Scientist: The target is the CRISPR-associated protein Cas6 from Sharpea, with this sequence: MLTKYDITLSFPLGAKFYNNINTLIYKKLMEFIHHLTCINKGGKCKDCPLQDKCQYYHLTGENFSFYPGIIIENSPFTKRLLRQNDELQLVIYLIGECNVSSGYINLFFEEYLNHHIAGSFFLIKQLEYSQIKLSKIKRNTLSFSSLFEKDSFKSVYNNMMIYYRNNYGMDLSILEDDYEMLNTIESSLEPIKFKTRYIKPKGIICQSIIISEEIEDIIFYTGLGRYNYMGGGRIEN

The starting minibinder is: AMKIREFLIKLIKILQEIMEMLMKFYSSSSNGNGSGRYTRKRKRWIFRMVIIIKQIMRVLMIWINEFEEDEEEEDDD

The two are predicted to dock like this:
């Protein structure tokens, strides 16, 4: 089960963003969740005695070591200048059982931000969630417009599906065969610093993969790979 | 000694579960048809309870650290 948040923010006085606003929103959301949940100050999340019930550790895929269960749709081409009464559309996904934490999203936008993001006043025009019915589909060719991890396609795909199954309660199948990734380019994205970890995204951009097996359509919503939570591994087609 | 520490950790974990339930109720209130003053009042009440529960867990964690330090000193000889 995949939960989708559709969020529309209006900026009655306009806005100017110096950075990718979707990345900033995700960073502040995860910092907010950490602020509400962390009681072991100065401790490492890996060694925390409260780890097994810690919502931050669970939602971040073990402090960004694996696959976070909260994902923002993102691209390198987010809006940087909003005129008076322009709107910003945001989509956030919650993977499987992570939907029990949806209250953090509502609380974040409704109360914590206090009508301001990146110094700009906003009003909430839409803050709604729905369930997406997932299926398996057949697609002959996949192209990825942003990076995912440096590994075989089978490993990248299956590792995410297994993690989602085991940690978020998803019913997702894996691939039996490996597929050659054609015209790959090594790439990286700007580093991001969370309260609990510094992330330097590195991976590959793949022009095409020819696939004969059915695949889970979740990847067209969430992207694929370790960095999908902030826009990595997005599929072009 | 060890039983007290284990009890306090269990209590914190129960409070963590209560906090999860409160956040689930918060989102259920948001996705309903009610957006009036009663709904906003309930959401603010839930948020205040979350903050109170966090402070209680902080105090318990401080106590746990104090018990652990005292036991380590008593085992020195």
């Amino acid at each position: 089960m995949l939960t989708k948040y559709d969020i529309t923010l209006s900026f009655p006085l306009g806005a100017k963003f110096y950075n990718n606003i979707n990345t900033l929103i995700y960073k502040k959301l995860m910092e907010f969740i950490h602020h509400l949940t962390c009681i072991n100050k100065g401790g490492k999340c890996k060694d925390c005695p409260l780890q097994d019930k810690c919502q931050y550790y669970h939602l971040t895929g073990e402090n960004f070591s694996f696959y976070p269960g909260i994902i923002i749709e993102n691209s390198p081409f987010t809006k940087r200048l909003l005129r008076q009464n322009d709107e910003l559309q945001l989509v956030i996904y919650l993977i499987g059982e992570c939907n029990v934490s949806s209250g953090y999203i509502n609380l974040f936008f409704e109360e914590y931000l206090n009508h301001h993001i990146a110094g700009s006043f906003f009003l909430i025009k839409q803050l709604e969630y729905s369930q997406i019915k997932l299926s398996k589909i057949k697609r002959n060719t996949l192209s990825f417009s942003s990076l995912f991890e440096k590994d075989s396609f089978k490993s990248v795909y299956n590792n995410m599906m297994i993690y989602y199954r085991n940690n978020y309660g998803m019913d997702l199948s894996i691939l039996e065969d490996d597929y050659e990734m054609l015209n790959t380019i090594e790439s990286s994205l700007e580093p991001i610093k969370f309260k609990t970890r510094y992330i330097k995204p590195k991976g590959i951009i793949c022009q095409s993969i020819i696939i004969s097996e059915e695949i889970e359509d979740i990847i067209f919503y969430t992207g694929l790979g370790r960095y999908n939570y902030m826009g990595g591994g997005r599929i072009e087609n | 000694a060890m039983k007290i520490r284990e009890f306090l950790i269990k209590l914190i974990k129960i409070l963590q579960e209560i906090m999860e339930m409160l956040m689930k109720f918060y989102s259920s209130s948001s996705n309903g048809n009610g957006s009036g003053r009663y709904t906003r009042k309930r959401k603010r009440w839930i948020f205040r309870m979350v903050i109170i529960i966090k402070q209680i867990m902080r105090v318990l964690m401080i106590w746990i650290n104090e018990f652990e330090e005292d036991e380590e000193e008593e085992d020195d000889d």

Colleague: All the structures and outcomes here are computed predictions, untested by experiment.

Scientist: What is the expected affinity change for Q16N, in the binder's first helix?

Colleague: A predicted decrease. Q16 rests against the target's K53, and the variant has no reliable placement. Asparagine keeps the amide but is a carbon shorter, so it may reach less well in this setting. The starting design stays as the parent, the one we build on.

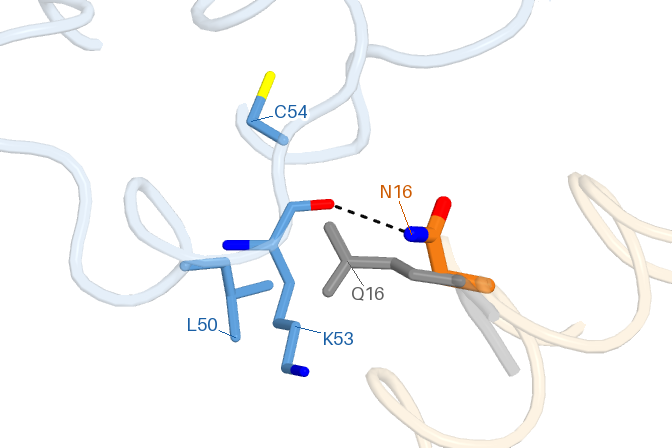
Q16N beside target L50, K53 and C54, with the old side chain gray, the new one orange and target residues blue. The close-ups each come from a single predicted structure, whose polar contacts are dashed; a bond that most other predictions lack is treated as absent in the text.

Scientist: Is complex formation favoured or disfavoured by Q16E, M23H, Y26V and S30Y together?

Colleague: Strongly disfavoured, in the model. In the parent, M23 and Y26 cover the target helix around G103 and L107, while Y26 and S30 hydrogen-bond to target E110 and N106, respectively. No dependable complex emerges. Disturbing that patch is a plausible cause, but no single replacement can be blamed.

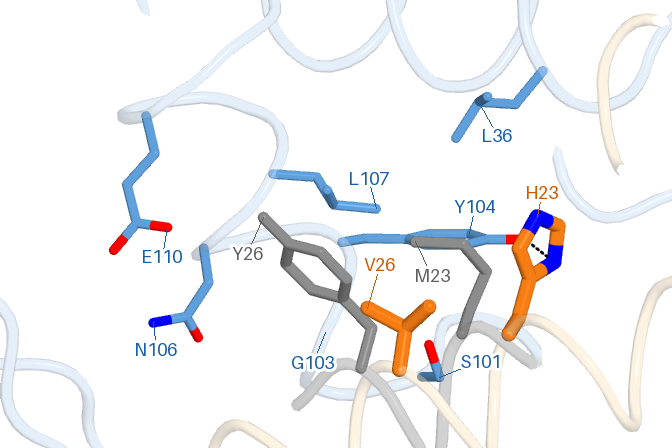
M23H and Y26V near target G103, Y104, L107 and E110.

Scientist: Should a variant with Q16E, S27N, S28N and K54F keep, gain or lose binding?

Colleague: It is predicted to lose a great deal. Binder S27 hydrogen-bonds to target S102, and S28 only grazes target Y129. On the binder's second helix, K54 donates a hydrogen bond to the target backbone at H35, which a phenylalanine side chain cannot do. The variant's position is too uncertain to say what replaces these contacts.

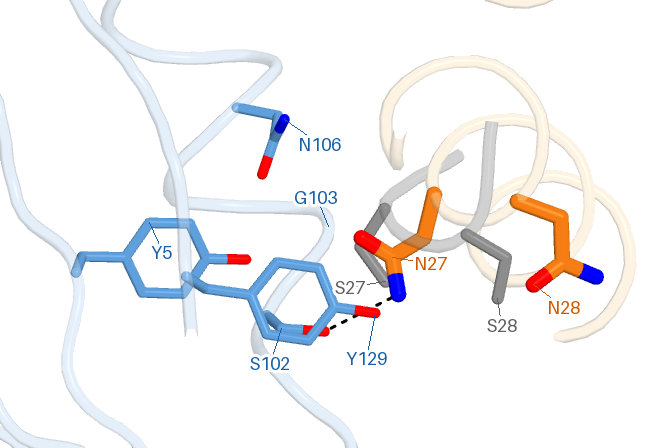
S27N and S28N near target S102, N106 and Y129.

Scientist: Do I9M, M19K, Y26F and K54E leave the target bound more firmly than the parent does?

Colleague: No, far less firmly by prediction, with no settled arrangement. Binder I9 and M19 make only glancing contacts, but M19K puts a charge near target L36 and Y104. Y26F removes the hydroxyl suited to bonding with target E110, and glutamate at 54 cannot donate to a backbone carbonyl. Any of these could contribute.

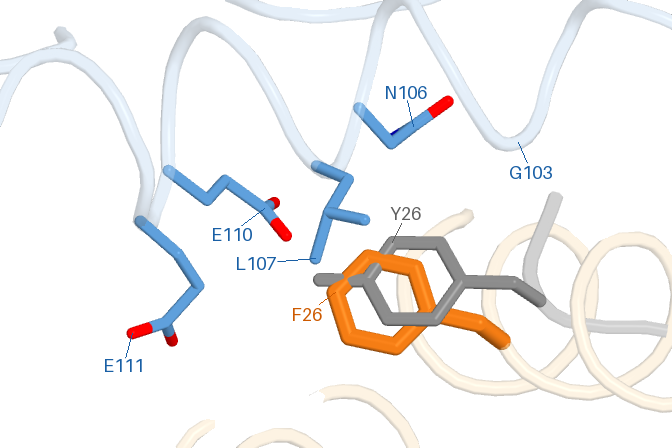
Y26F near target L107, E110 and E111.

Scientist: How is affinity expected to change with I12P, E17F, K24I and S28A?

Colleague: It is expected to fall sharply. Binder I12 sits against target I39 and L50, and E17 forms a salt bridge with target K53, while K24 and S28 are peripheral. Proline tends to break helices and phenylalanine removes the charge, though without a trustworthy structure these remain inferences.

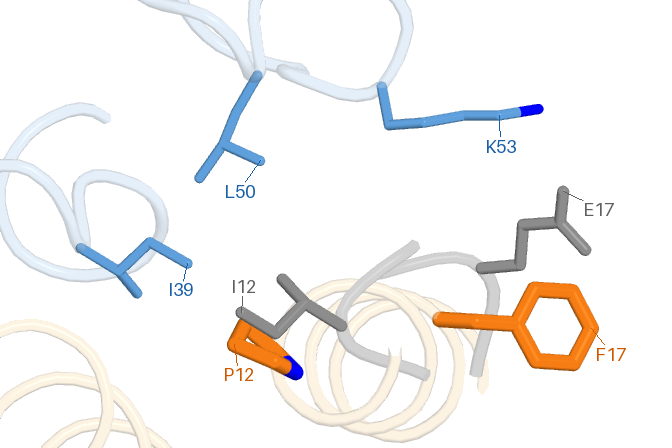
I12P and E17F near target I39, L50 and K53.

Scientist: Do I9V, K13H, M19A and F47D favour or disfavour the complex?

Colleague: They heavily disfavour it in the prediction, which cannot place the binder with confidence. The parent's K13 pairs with target D52, and F47 leans on target L107. Mostly neutral histidine is a poor salt-bridge partner, and aspartate probably suits that leucine much less than an aromatic ring does.

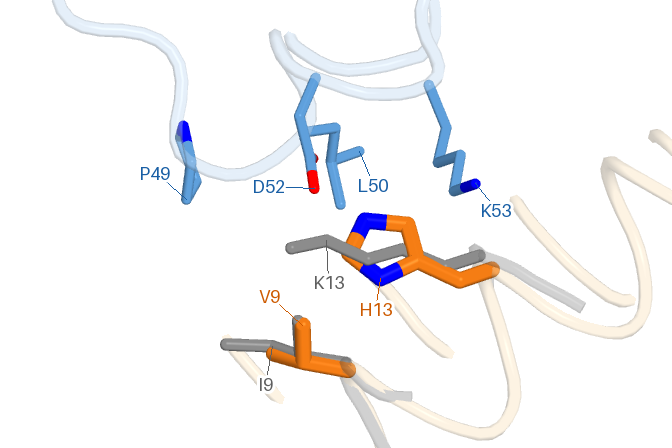
K13H and I9V, laid onto the parent's pose, near target P49, L50, D52 and K53.

Scientist: Is M23W alone likely to keep, gain or lose binding?

Colleague: A large loss is predicted. Binder M23 fits against target G103, Y104 and L107. Glycine lets a neighbouring helix come close, so a bulky, rigid indole may hold the two apart. The variant has no convincing bound structure to confirm that.

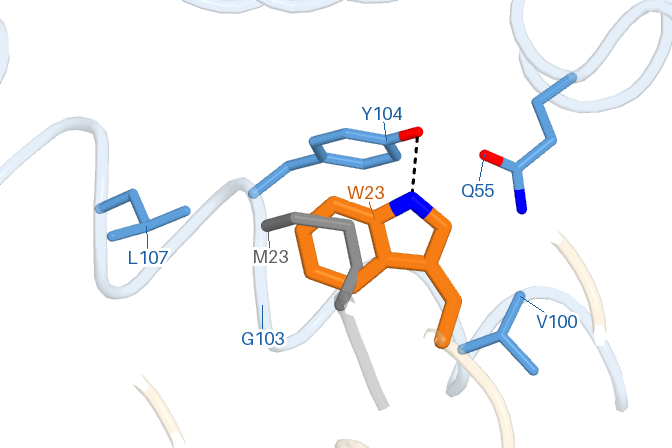
M23W near target G103, Y104 and L107.

Scientist: Does K54N hold the target more firmly than the parent?

Colleague: No, less firmly, as modelled. Binder K54 bonds to the backbone of target H35 and lies against L36. Asparagine bonds to the L36 backbone instead and gives up the packing, which may be the cost in this parent.

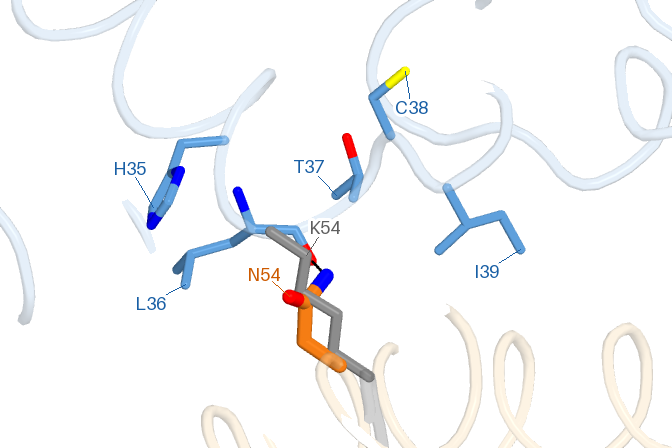
K54N near target H35, L36 and C38.

Scientist: What affinity change is expected from K13R, M23V, F47Y and I51V?

Colleague: A predicted increase, so this becomes the parent. R13 keeps the salt bridge to target D52, though not lysine's packing, and compact V23 still meets target G103, Y104 and L107. Y47 reaches beyond target L107 to F32 and E111, while V51 gives up a faint contact.

Binder Y26 also gains packing on target E110 and E111 and a hydrogen bond to E111, while leaving G103. Binder Q16 and E17 ease away from target K53. Fuller aromatic coverage around E111 may explain the gain, but the replacements share the credit.

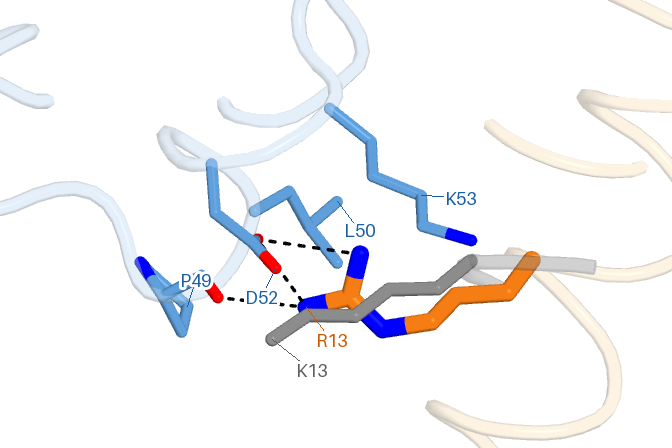
K13R near target P49, L50, D52 and K53.

Scientist: Is complex formation favoured or disfavoured by E17D on this new parent?

Colleague: Neither, according to the model. Binder E17 now only brushes target K53, and aspartate makes a salt bridge with it. Such pairs often gain little when water competes for the charges, which may apply here. The parent stays.

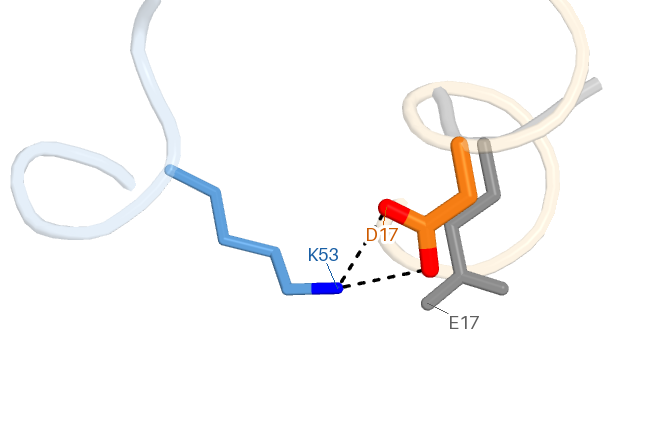
E17D beside target K53.

Scientist: Would E17L, S30A, K54Y and M57L keep, gain or lose binding?

Colleague: They are expected to lose binding. Y54 packs broadly and hydrogen-bonds to target K41 and the H35 and C38 backbones, and L57 keeps methionine's contact with target I39. But A30 loses serine's hydrogen bonds to target N106 and E110, and L17 has no lasting contact. The losses may outweigh what tyrosine adds.

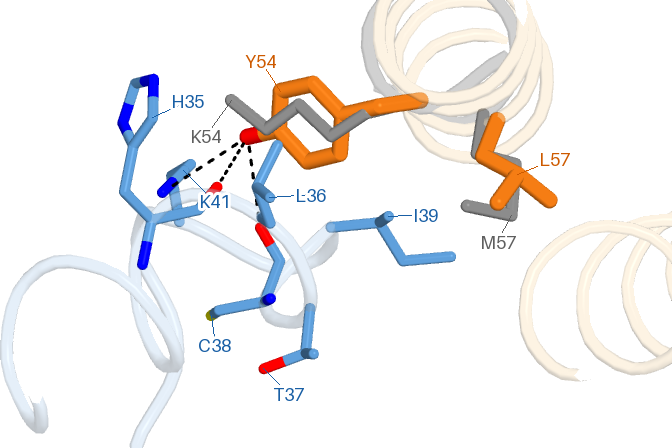
K54Y and M57L near target H35, L36, I39 and K41.

Scientist: Does R58E leave the target more firmly bound?

Colleague: No, about as firmly in the prediction, so it is not kept. Binder R58 lies against target I39, close to the like-charged K41. Glutamate forms a salt bridge with K41 but loses the packing, and binder K54 now sits near K41 instead. These effects may cancel.

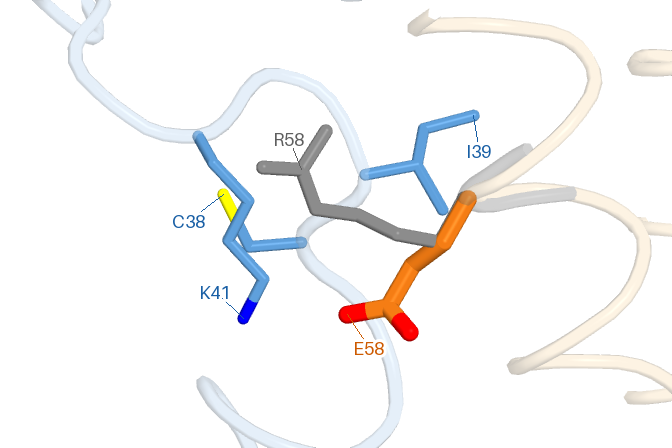
R58E near target C38, I39 and K41.

Scientist: What is the expected affinity change for M19W?

Colleague: A large predicted decrease. Binder M19 touches target T37, whereas tryptophan also reaches L36 and Y104. Binder M61 and N65 even pick up target P49 and N40, respectively. The contacts don't explain the loss, although accommodating the large ring might strain the fit.

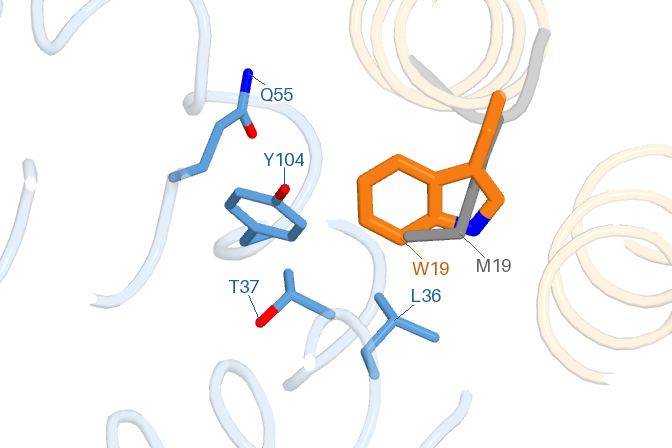
M19W near target L36, T37 and Y104.

Scientist: Does S27K favour or disfavour the complex?

Colleague: It favours it in the model, and is carried forward. Lysine keeps serine's hydrogen bond to target S102 and lays its long chain against S102, G103 and Y129. That added packing probably more than repays the hydrogen bond lost between binder S30 and target N106.

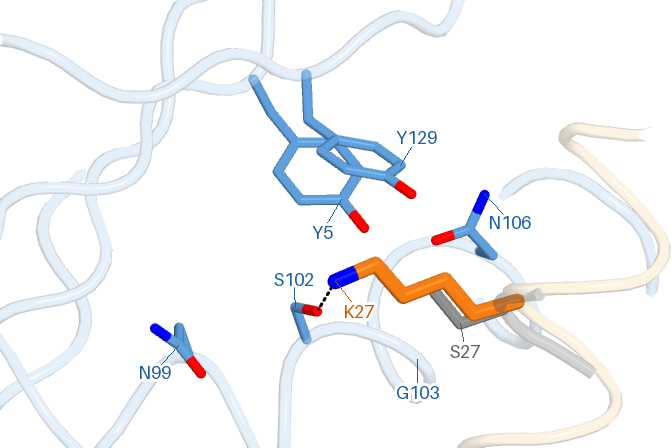
S27K near target S102, G103, N106 and Y129.

Scientist: Should Q16N, E20M, R44H and K54N together keep, gain or lose binding?

Colleague: They are predicted to gain binding, and all four enter the parent. Where Q16 hardly reaches target K53, N16 bonds to its backbone and meets L50. M20 keeps the contact with target Q55, and H44 hydrogen-bonds to target E111, which R44 only skims. N54 trades the target's H35 backbone for those of L36 and C38, this time retaining the L36 packing. Binder I9 and M61 also settle on target P49, and R58 on I39.

Q16N and K54N each fare worse alone in the starting design, so their effects may depend on their neighbours, or the other replacements may compensate.

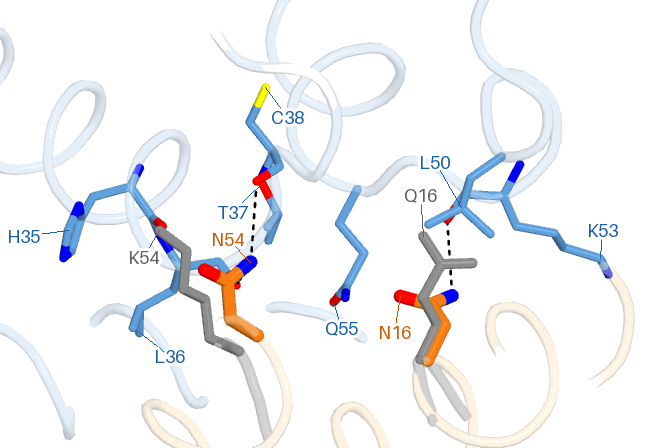
K54N and Q16N near target L36, C38, L50 and K53.

Scientist: With E17D, K27G, N54H and E68Q, is the target held more firmly than by that parent?

Colleague: No, the modelled grip is about the same, and the parent stays. G27 sheds lysine's packing and its bond to target S102, and binder N16 loses its backbone bond. In return, D17 pairs with target K53, and H54 adds a bond to the target's H35 backbone and packing on T37 and C38. Binder position 68 makes no steady contact either way. Gains and losses seem to balance.

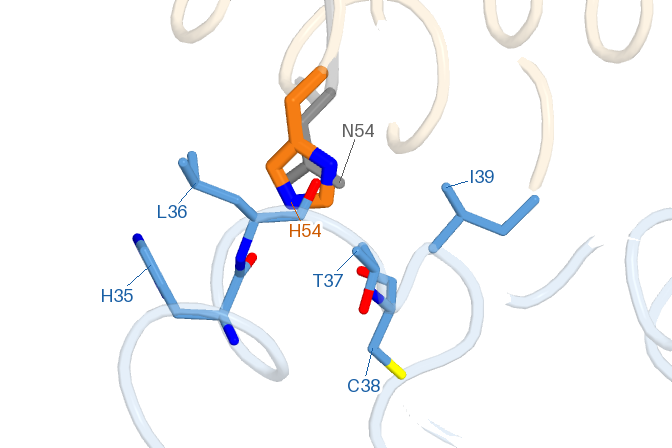
N54H near target H35, L36, T37 and C38.

Scientist: What should E17G, Y26H, N31W and R58Y do to affinity?

Colleague: The prediction is a steep drop, with no clear binding arrangement. The parent's Y26 covers target N106, L107, E110 and E111, N31 bonds to target Y129, and R58 bonds to the target backbone at H35 and C38. All are put at risk, and glycine at 17 may loosen the helix, so the cause is unresolved.

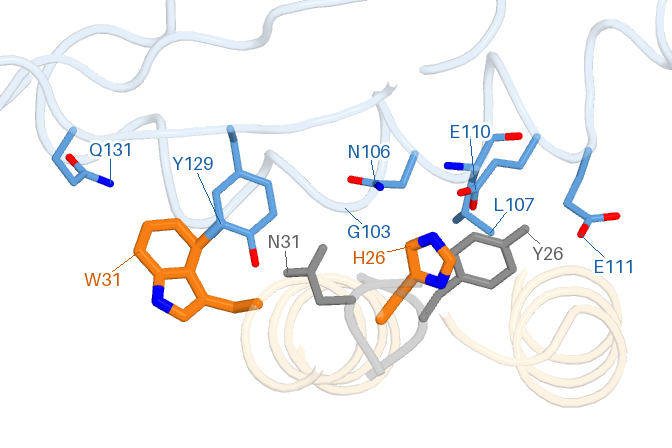
Y26H and N31W near target L107, E110, E111 and Y129.

Scientist: Is complex formation favoured or disfavoured by R13H, N16A, Y26T and R58A?

Colleague: Strongly disfavoured, as computed. H13 touches target K53 but loses the D52 salt bridge, A16 loses its hold, and A58 drops arginine's backbone bonds. T26 keeps target L107 and bonds to the G103 backbone, but no longer reaches E110 or E111. Binder I9, I12 and V23 lose packing too, while S28 and S29 find new contacts, suggesting that the binder shifts as its anchors shrink.

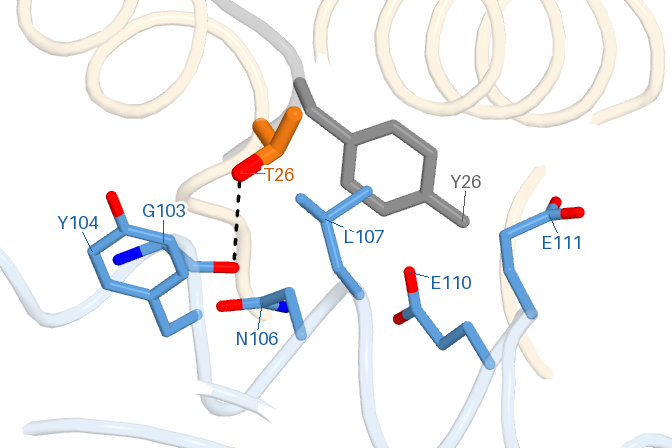
Y26T near target G103, L107, E110 and E111.

Scientist: Which design comes out best overall?

Colleague: The one carrying K13R, Q16N, E20M, M23V, S27K, R44H, F47Y, I51V and K54N. It is predicted to bind far better than the start, with a confidently modelled interface.

Its sequence is: AMKIREFLIKLIRILNEIMMMLVKFYKSSSNGNGSGRYTRKRKHWIYRMVVIINQIMRVLMIWINEFEEDEEEEDDD

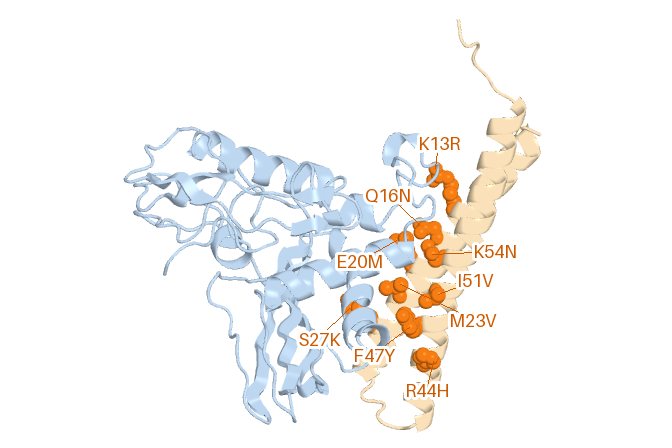
The whole final complex, with the target pale blue, the binder pale orange and side chains that differ from the start as orange spheres.

Scientist: So what does this target want from a binder?

Colleague: Against the target helix from S102 to E111, the predictions favour a compact hydrophobic residue at binder position 23, tyrosines at 26 and 47, and polar partners for E110 and E111 at 30, 43 and 44. Lysine at 27, reaching target S102 and Y129, is the only gain that a round isolates.

Along the target's stretch from H35 to K53, they favour hydrophobic side chains at binder positions 9, 12, 50, 57 and 61, a positive charge at 13 facing target D52, and residues at 16 and 54 that can hydrogen-bond to the backbone.

They argue against tryptophan at 19 or 23. Less certainly, since these replacements come in groups, they discourage replacing Y26 or putting proline at 12, histidine at 13 or aspartate at 47. New salt bridges from 17 or 58 bring no predicted benefit, so an added contact is not enough reason to keep a replacement.